# A helical minibinder against Mzm1, mutation by mutation

The target is mitochondrial zinc maintenance protein 1 (Mzm1) from Onygenales, a helical protein whose relatives help assemble respiratory complex III. The binder is a 66-residue helical minibinder. All structures and effects described here are computed: a model predicts each complex and rates its interface, and nothing has been measured.

Target sequence: MTLTVQALESVTYKHGVTMAFRHLYRTALKTVQYSSPSRYVIRWVLRSSFRKGTDVDFNPRRIVNTLHFLENASQLGSLERKILKTLTMVRYWQQPHIACNSPMVIGRIPRPQSIGARQFNRTLHLLNESMGLCLK

Starting design: MTAEEVAALSPAQRERRRRLKGFAAEMLRLTGIVIEEEAFDLSEEERREMYRQYAREAEEVAKEPN

The two are predicted to dock like this:
Amino acid sequence: MTLTVQALESVTYKHGVTMAFRHLYRTALKTVQYSSPSRYVIRWVLRSSFRKGTDVDFNPRRIVNTLHFLENASQLGSLERKILKTLTMVRYWQQPHIACNSPMVIGRIPRPQSIGARQFNRTLHLLNESMGLCLK
Amino acid sequence: MTAEEVAALSPAQRERRRRLKGFAAEMLRLTGIVIEEEAFDLSEEERREMYRQYAREAEEVAKEPN
């Protein structure tokens, strides 16, 4: 079922946030085919984002665009899929329980190198602004 | 995407693809991550079970106060 901007705008803010969360979570999970650890990373990112709702403007157009982006990311070899997988791996290493764990855990999973989170987040921000998305 | 599929894109679709390619390349350059393609062929039962699990998880999160 496809969520529309009109549907999100026709309901209360609280109902719209719930609809957006359910659709984003379902679509992102389907796109990564419920694989571990990606499904837990997606859960953490979405829960963190929505629990800090005061930091994020509710934007129905960007939500719908992001759902279409995620649907396109289900296609093997797509550019959207490469972006999503890269983002998921970066967020994996940003989880508090991973960041504080032993060096051996950190050293065994591909770790984003040297450039740091600020430059990656700036690039993600530019992607969001360029394409009208709200990837986190 | 094949060369034939790329050639069939509208000008707007081609521009969108160009921008995505640039962002994908920059994100990969910044992280050094090599993305390997995965082919998952889930059965209908597996897909249905995961949708139920996803739906339950989404409902639990939606009940939590922000």

In the starting design, binder helix 2 does most of the work. One part of it, including L20, A24 and I33, meets target residues L79, I83 and M89. Another, including F23, M27 and L30, meets target residues L127, F120 and Q119. At the end near the target's C-terminus, binder R16 forms a salt bridge with target E80 and R19 hydrogen-bonds to target S130. Binder helix 3 lies elsewhere, with Y54 against target L29 and Y34, while E59 and E64 pair with target arginines.

Each mutant below starts from the best design so far, which at first is the starting design.

## L20Q, E37K and E64Y

This triple mutant is computed to be highly unfavorable. In the best design so far, L20 packs against target L79, E80 and M131, the E37 side chain hydrogen-bonds to the backbone of target G77, and E64 pairs with target R47 and R51. The mutant has no reliably predicted placement, so its new contacts cannot be read. Putting a polar glutamine among greasy neighbors probably costs something, but the three mutations are not separated.

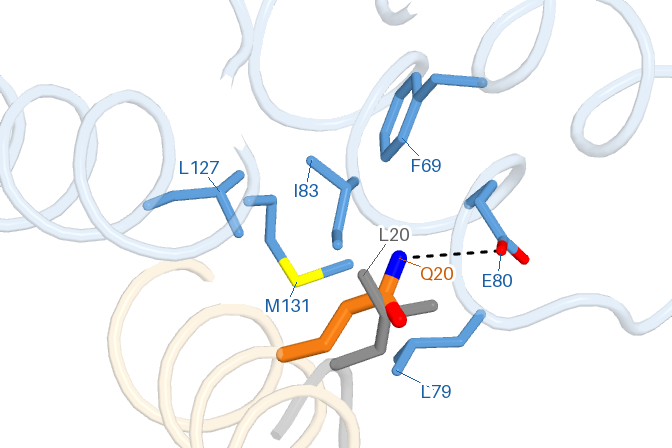
L20Q beside target residues L79, E80 and M131, with the old side chain gray, the new one orange and the target's residues blue. Each close-up shows one of several predicted models, with close polar atoms joined by dashes; only those that persist from model to model count as bonds in the text.

## R19N, L30H and V61D

The mutant with these three mutations is expected to be a much weaker binder. R19 hydrogen-bonds to target S130 and packs on M131; L30 packs on target I115 and Q119; V61, on helix 3, touches target F21 and R47. Again the predicted placement is unreliable. Each mutation replaces a side chain in contact with the target, and the shorter asparagine may not reach as arginine does.

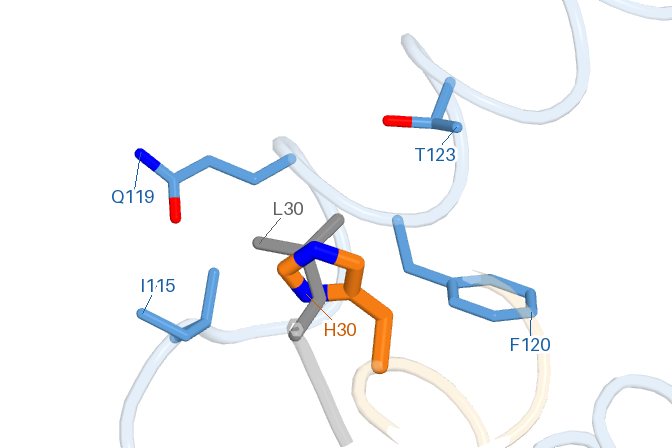
L30H laid onto the earlier design's pose, near target residues I115, Q119 and F120.

## F23A, F40Y and E64L

Computed as neutral, this mutant leaves the best design so far in place. A23 keeps contact with target L127 but gives up L126 and S130. Y40 loses the touch that F40 had on target Q33, and L64 loses the salt bridges to R47 and R51. Elsewhere L20 gains F69 and M27 gains L124. The large ring at 23 and the charge at 64 therefore seem dispensable, at least in this combination.

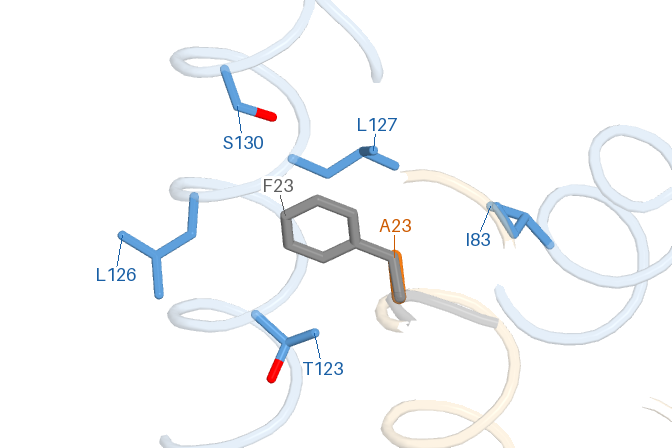
F23A beside target residues L126, L127 and S130.

## R16K and L30R

This pair is computed to be highly unfavorable. R16 bridges target E80 and packs on M131, and L30 sits against target I115 and Q119. Lysine would preserve the positive charge at 16, so the arginine introduced at the largely nonpolar position 30 is the likelier problem. That is only an inference, since the mutant's pose cannot be trusted.

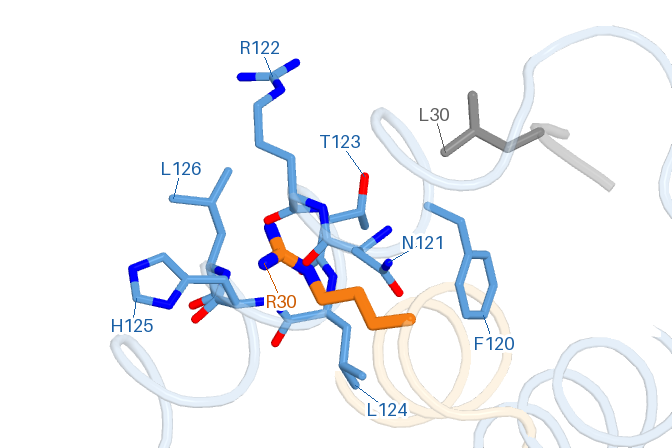
L30R laid onto the earlier design's pose, near target residues F120, T123 and L124.

## L20H and I35L

The double mutant is expected to be a much weaker binder. L20 covers target L79, E80 and M131, while I35, further along helix 2, packs on target K85 and M89. No dependable pose emerges. Histidine is more polar than leucine and plausibly suits the L79 and M131 surface poorly; I35L is a milder change, but its share is unknown.

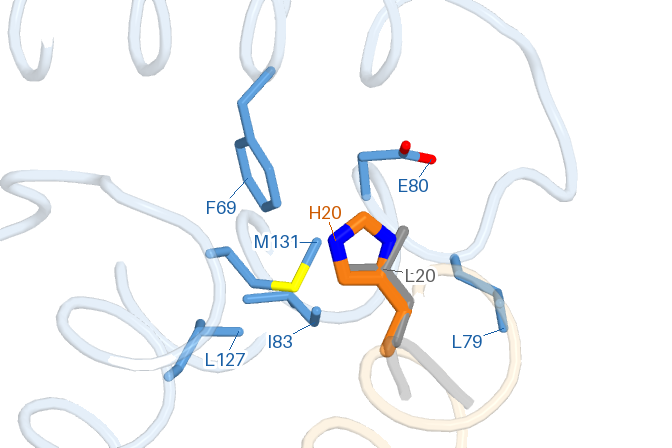
L20H beside target residues L79, E80 and M131.

## R16H, A24E and E57D

Here the computed effect is neutral, and nothing is carried forward. H16 loses the salt bridge to target E80 but still packs on M131. E24 reaches L79 and K82 as well as I83, the one residue A24 touches. On helix 3, D57 gains a salt bridge with target R43 and a hydrogen bond to Y25. The new charged contacts may offset the lost one.

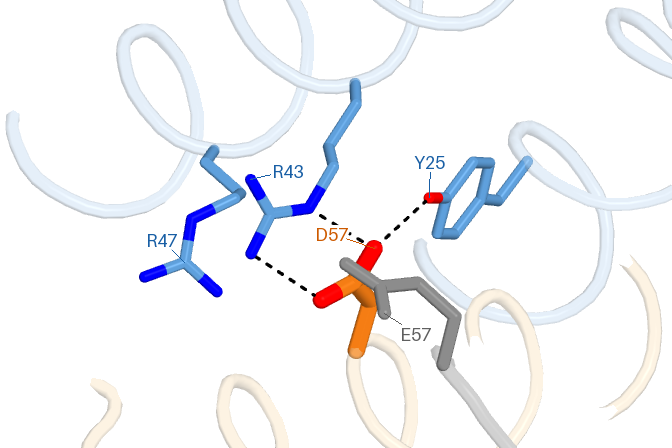
E57D near target residues Y25, R43 and R47.

## L20M and L30I

This conservative pair is computed to be unfavorable, though less severely than the other mutants that change L20. M20 touches more of the target than L20 did, adding F69 and I83, and I30 trades I115 for G116 and F120. R19 loses its hydrogen bond to the S130 backbone. The contacts do not explain the result: on paper, the interface grows.

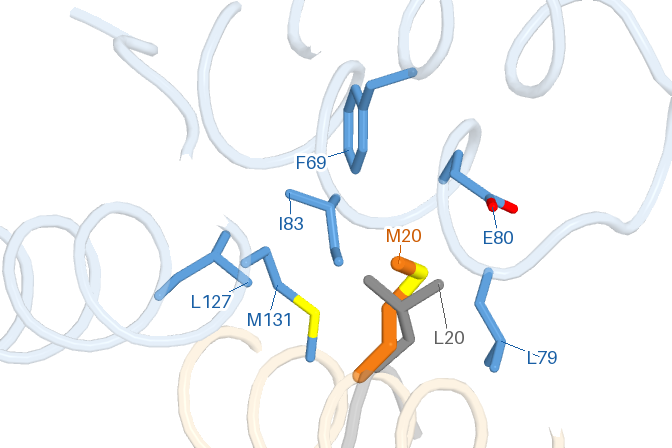
L20M beside target residues F69, L79, I83 and M131.

## F23Q, F40N and N66R

Combining these three mutations gives a mutant expected to be a weaker binder. F23 packs on target L126, L127 and S130, F40 rests on Q33, and N66 only grazes R51. The new contacts cannot be read with confidence. Glutamine is a poorer partner for leucines than phenylalanine, and R66 brings positive charge towards a target arginine; either could contribute.

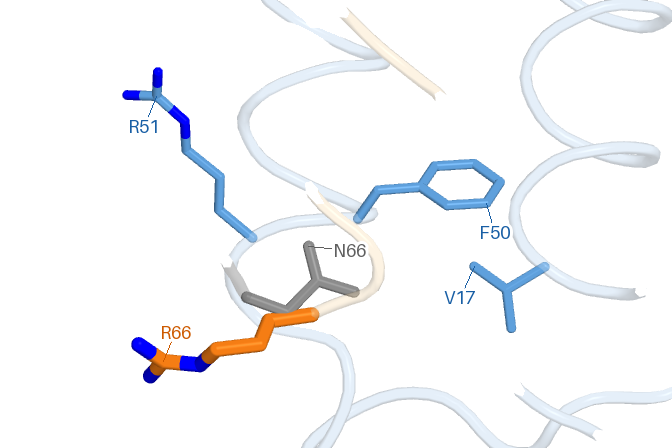
N66R laid onto the earlier design's pose, near target residues F50 and R51.

## L30I, A58T and E59D

This mutant is computed as neutral, so the best design so far stands. I30 again packs on target G116, Q119 and F120. T58 gains contact with R22, and D59 keeps the salt bridge to that same arginine, as expected when the negative charge is retained. Since L30I is tolerated here, L20M looks the likelier cost in the earlier pair, though the companions differ.

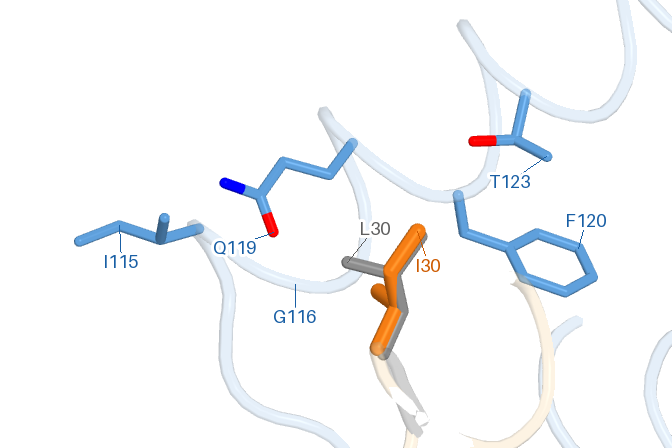
L30I near target residues G116, Q119 and F120.

## I35V and Y54F

The double mutant is computed to be favorable, and both mutations are carried forward. V35 still packs on target K85, adding K82 and T86 while losing M89. F54 keeps Y34 but loses L29. M27 gains T123 and L124, whereas R19 loses one hydrogen bond to S130 and E36 its backbone hydrogen bond to K85. Losing the tyrosine's hydroxyl may suit a nonpolar contact, but the two mutations are not separated.

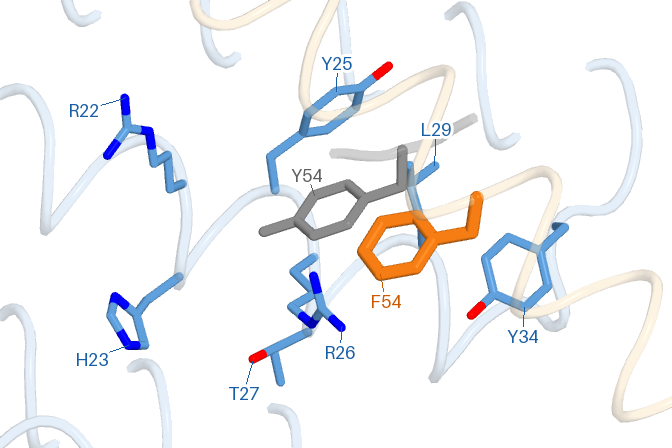
Y54F near target residues L29 and Y34.

## R16M, K21H and F54W

Against this new best design, the triple mutant is expected to be a much weaker binder. M16 still packs on target M131 but cannot pair with E80. H21 keeps its contact with L79, while W54 has no lasting contact where F54 packed on Y34. The binder shifts, and M27 loses T123 and L124. Tryptophan's extra bulk may be hard to place, although the lost charge at 16 could matter too.

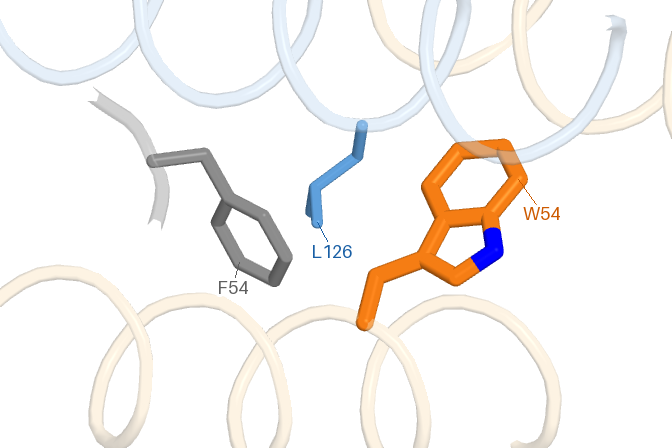
F54W near target residue L126, with the old binder laid onto the new pose.

## F54Y, E57K and E64M

The computed effect of this mutant is neutral, even though the binder moves. Y54 now packs on target W93 instead of Y34, K57 makes no lasting contact, and M64 gives up the salt bridge to R47. F40 gains V32 and L84, while T31 loses P112 and its backbone hydrogen bond to Q113. Gains and losses appear to balance, and nothing is kept.

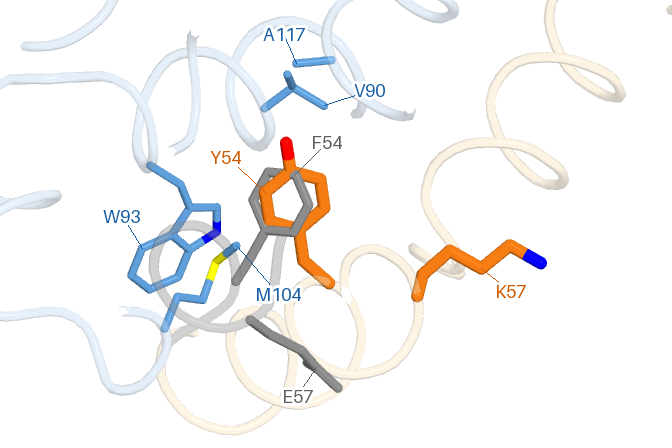
F54Y and E57K near target residues V90 and W93, with the old binder laid onto the new pose.

## R29A, L30K and E64Q

This mutant is computed to be highly unfavorable. R29 merely grazes target Q113, L30 packs on Q119, and E64 bridges R47. Its predicted pose is too uncertain to interpret. As with L30R, a long charged side chain replaces leucine at position 30, and burying that charge is a plausible cost.

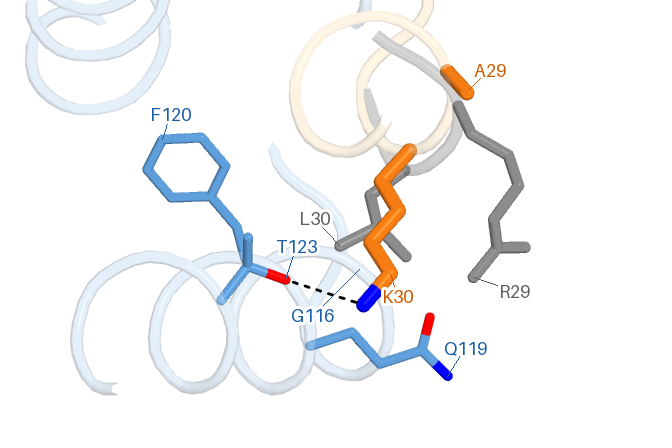
L30K and R29A near target residues G116, Q119 and F120.

## F23A, E36M and D41E

With these three mutations, the mutant is expected to be a much stronger binder, and all three are carried forward. A23 keeps only target L127, M36 loses a slight touch on K85, and E41 gains contact with W93, where D41 had no contact. The binder shifts: R17 now packs on L79, and M27 and L28 both reach T86, while T31 gives up P112, Q113 and F120. The smaller alanine may allow a closer fit, but no mutant isolates the cause.

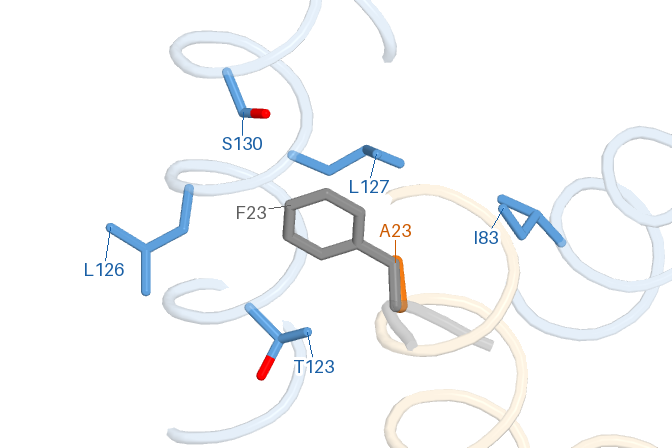
F23A near target residues T123, L126, L127 and S130.

## A23I, M27W and V61K

Against the latest best design, this mutant is computed to be highly unfavorable. A23 touches L127; M27 sits among target I83, T86, F120, T123 and L124; V61 now packs on K82. The new pose is unreliable. Larger side chains at 23 and 27 may crowd a tight contact, and K61 would place like charge near K82.

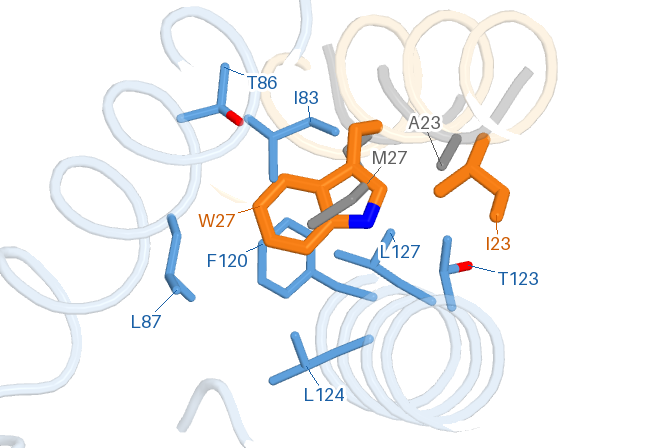
M27W and A23I near target residues I83, T86, F120 and L127.

## R19L, V35L and E37R

This mutant comes out as neutral and is not adopted. L19 replaces a hydrogen bond to the S130 backbone with packing on S130. L35 packs on W93, which V35 only grazes. R37 keeps contact with target S114 but loses the hydrogen bonds E37 makes to S114 and the G116 backbone. Added nonpolar contact may compensate for the lost polar ones.

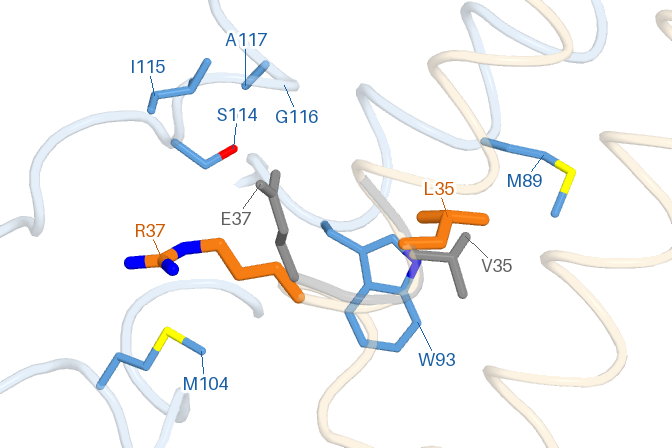
E37R and V35L near target residues M89, W93, S114 and G116.

## A24L and V35T

The pair is expected to be a much weaker binder. L24 adds K82 to the I83 contact of A24, but T35 holds no lasting contact. The binder shifts: R17 loses L79, and M27 and L28 both lose T86. Leucine's extra size at 24 may push the helix away, though T35 changes at the same time.

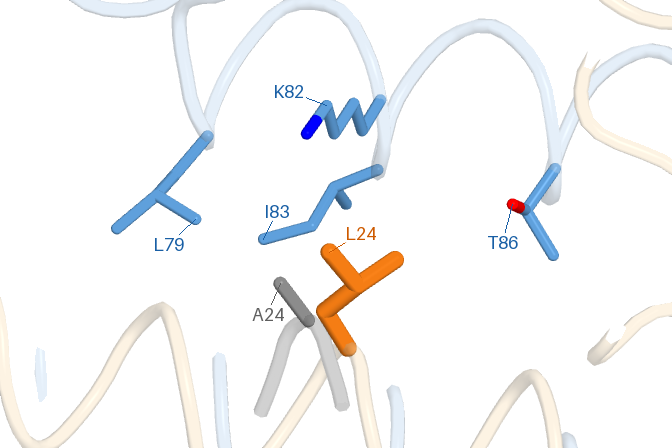
A24L near target residues L79, K82, I83 and T86.

## L28E and T31F

This last mutant is computed to be highly unfavorable. E28 gains a salt bridge with target K82 but gives up T86. F31 keeps M89 and V90 and also loses T86. The pose shifts, M27 loses T86 as well, and E38 loses a hydrogen bond to S114. One new charge pair apparently does not repay the disturbed packing.

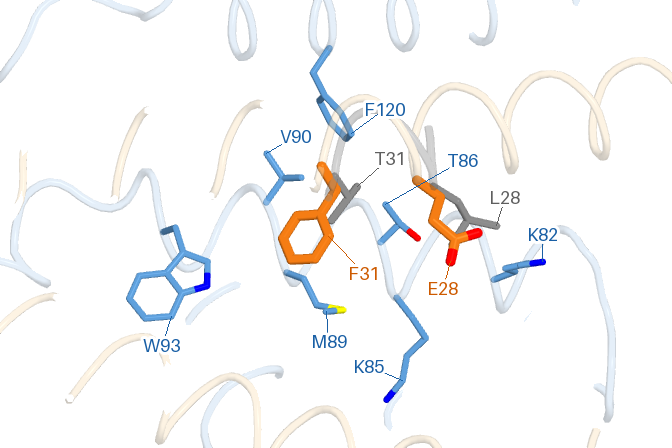
T31F and L28E near target residues K82, T86, M89 and V90.

## The final design

The best design overall carries F23A, I35V, E36M, D41E and Y54F, and is expected to be a much stronger binder than the starting design.

Final design: MTAEEVAALSPAQRERRRRLKGAAAEMLRLTGIVVMEEAFELSEEERREMYRQFAREAEEVAKEPN

Helix 2 still carries the predicted interface, but helix 3 now lies by target K82, K85 and M89: F54 packs on M89, and E57 bridges both lysines. A39, E41 and L42 gather around W93.

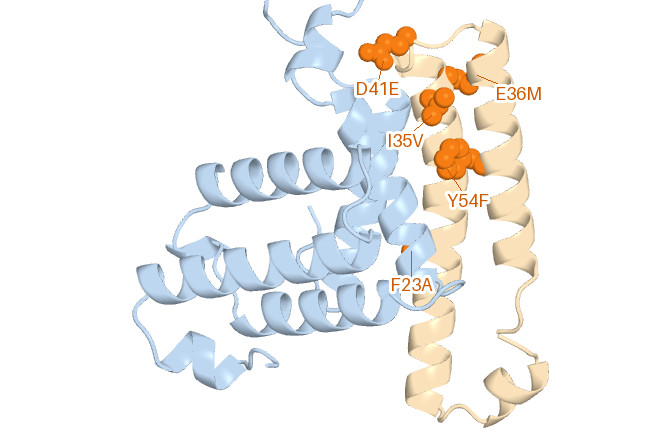
The whole final complex, with the target pale blue, the binder pale orange and the side chains that differ from the start shown as orange spheres.

## What this target wants from a binder

The predictions favor a mostly nonpolar helix 2. Position 20 is best left as leucine: glutamine, histidine and even methionine all appear in weaker predicted binders. Position 30 accepts leucine or isoleucine, while histidine, arginine and lysine each accompany a large predicted loss. M27, L28 and T31 meet target T86 and its neighbors, and the one substitution tried at each comes with a large loss, always in company.

Size matters where the helix sits close. Alanine serves well at 23, whereas glutamine and isoleucine appear in weaker mutants. At 24, alanine is the safe choice; glutamate is tolerated, but leucine is suspect. Position 35 favors valine, with leucine giving mixed results and threonine a poor one. At 54, phenylalanine is favored, tyrosine is tolerated and tryptophan is best avoided.

Charge helps at the edges but is not always essential. R16 pairs with target E80, yet histidine is tolerated there. E37 can become arginine in the final setting, although lysine accompanied a large loss in the starting one. E57 suits target K82 and K85, and V61 is best kept, since aspartate and lysine both came with large losses. Because most mutations were tested together, these are leanings to check one at a time, and then at the bench.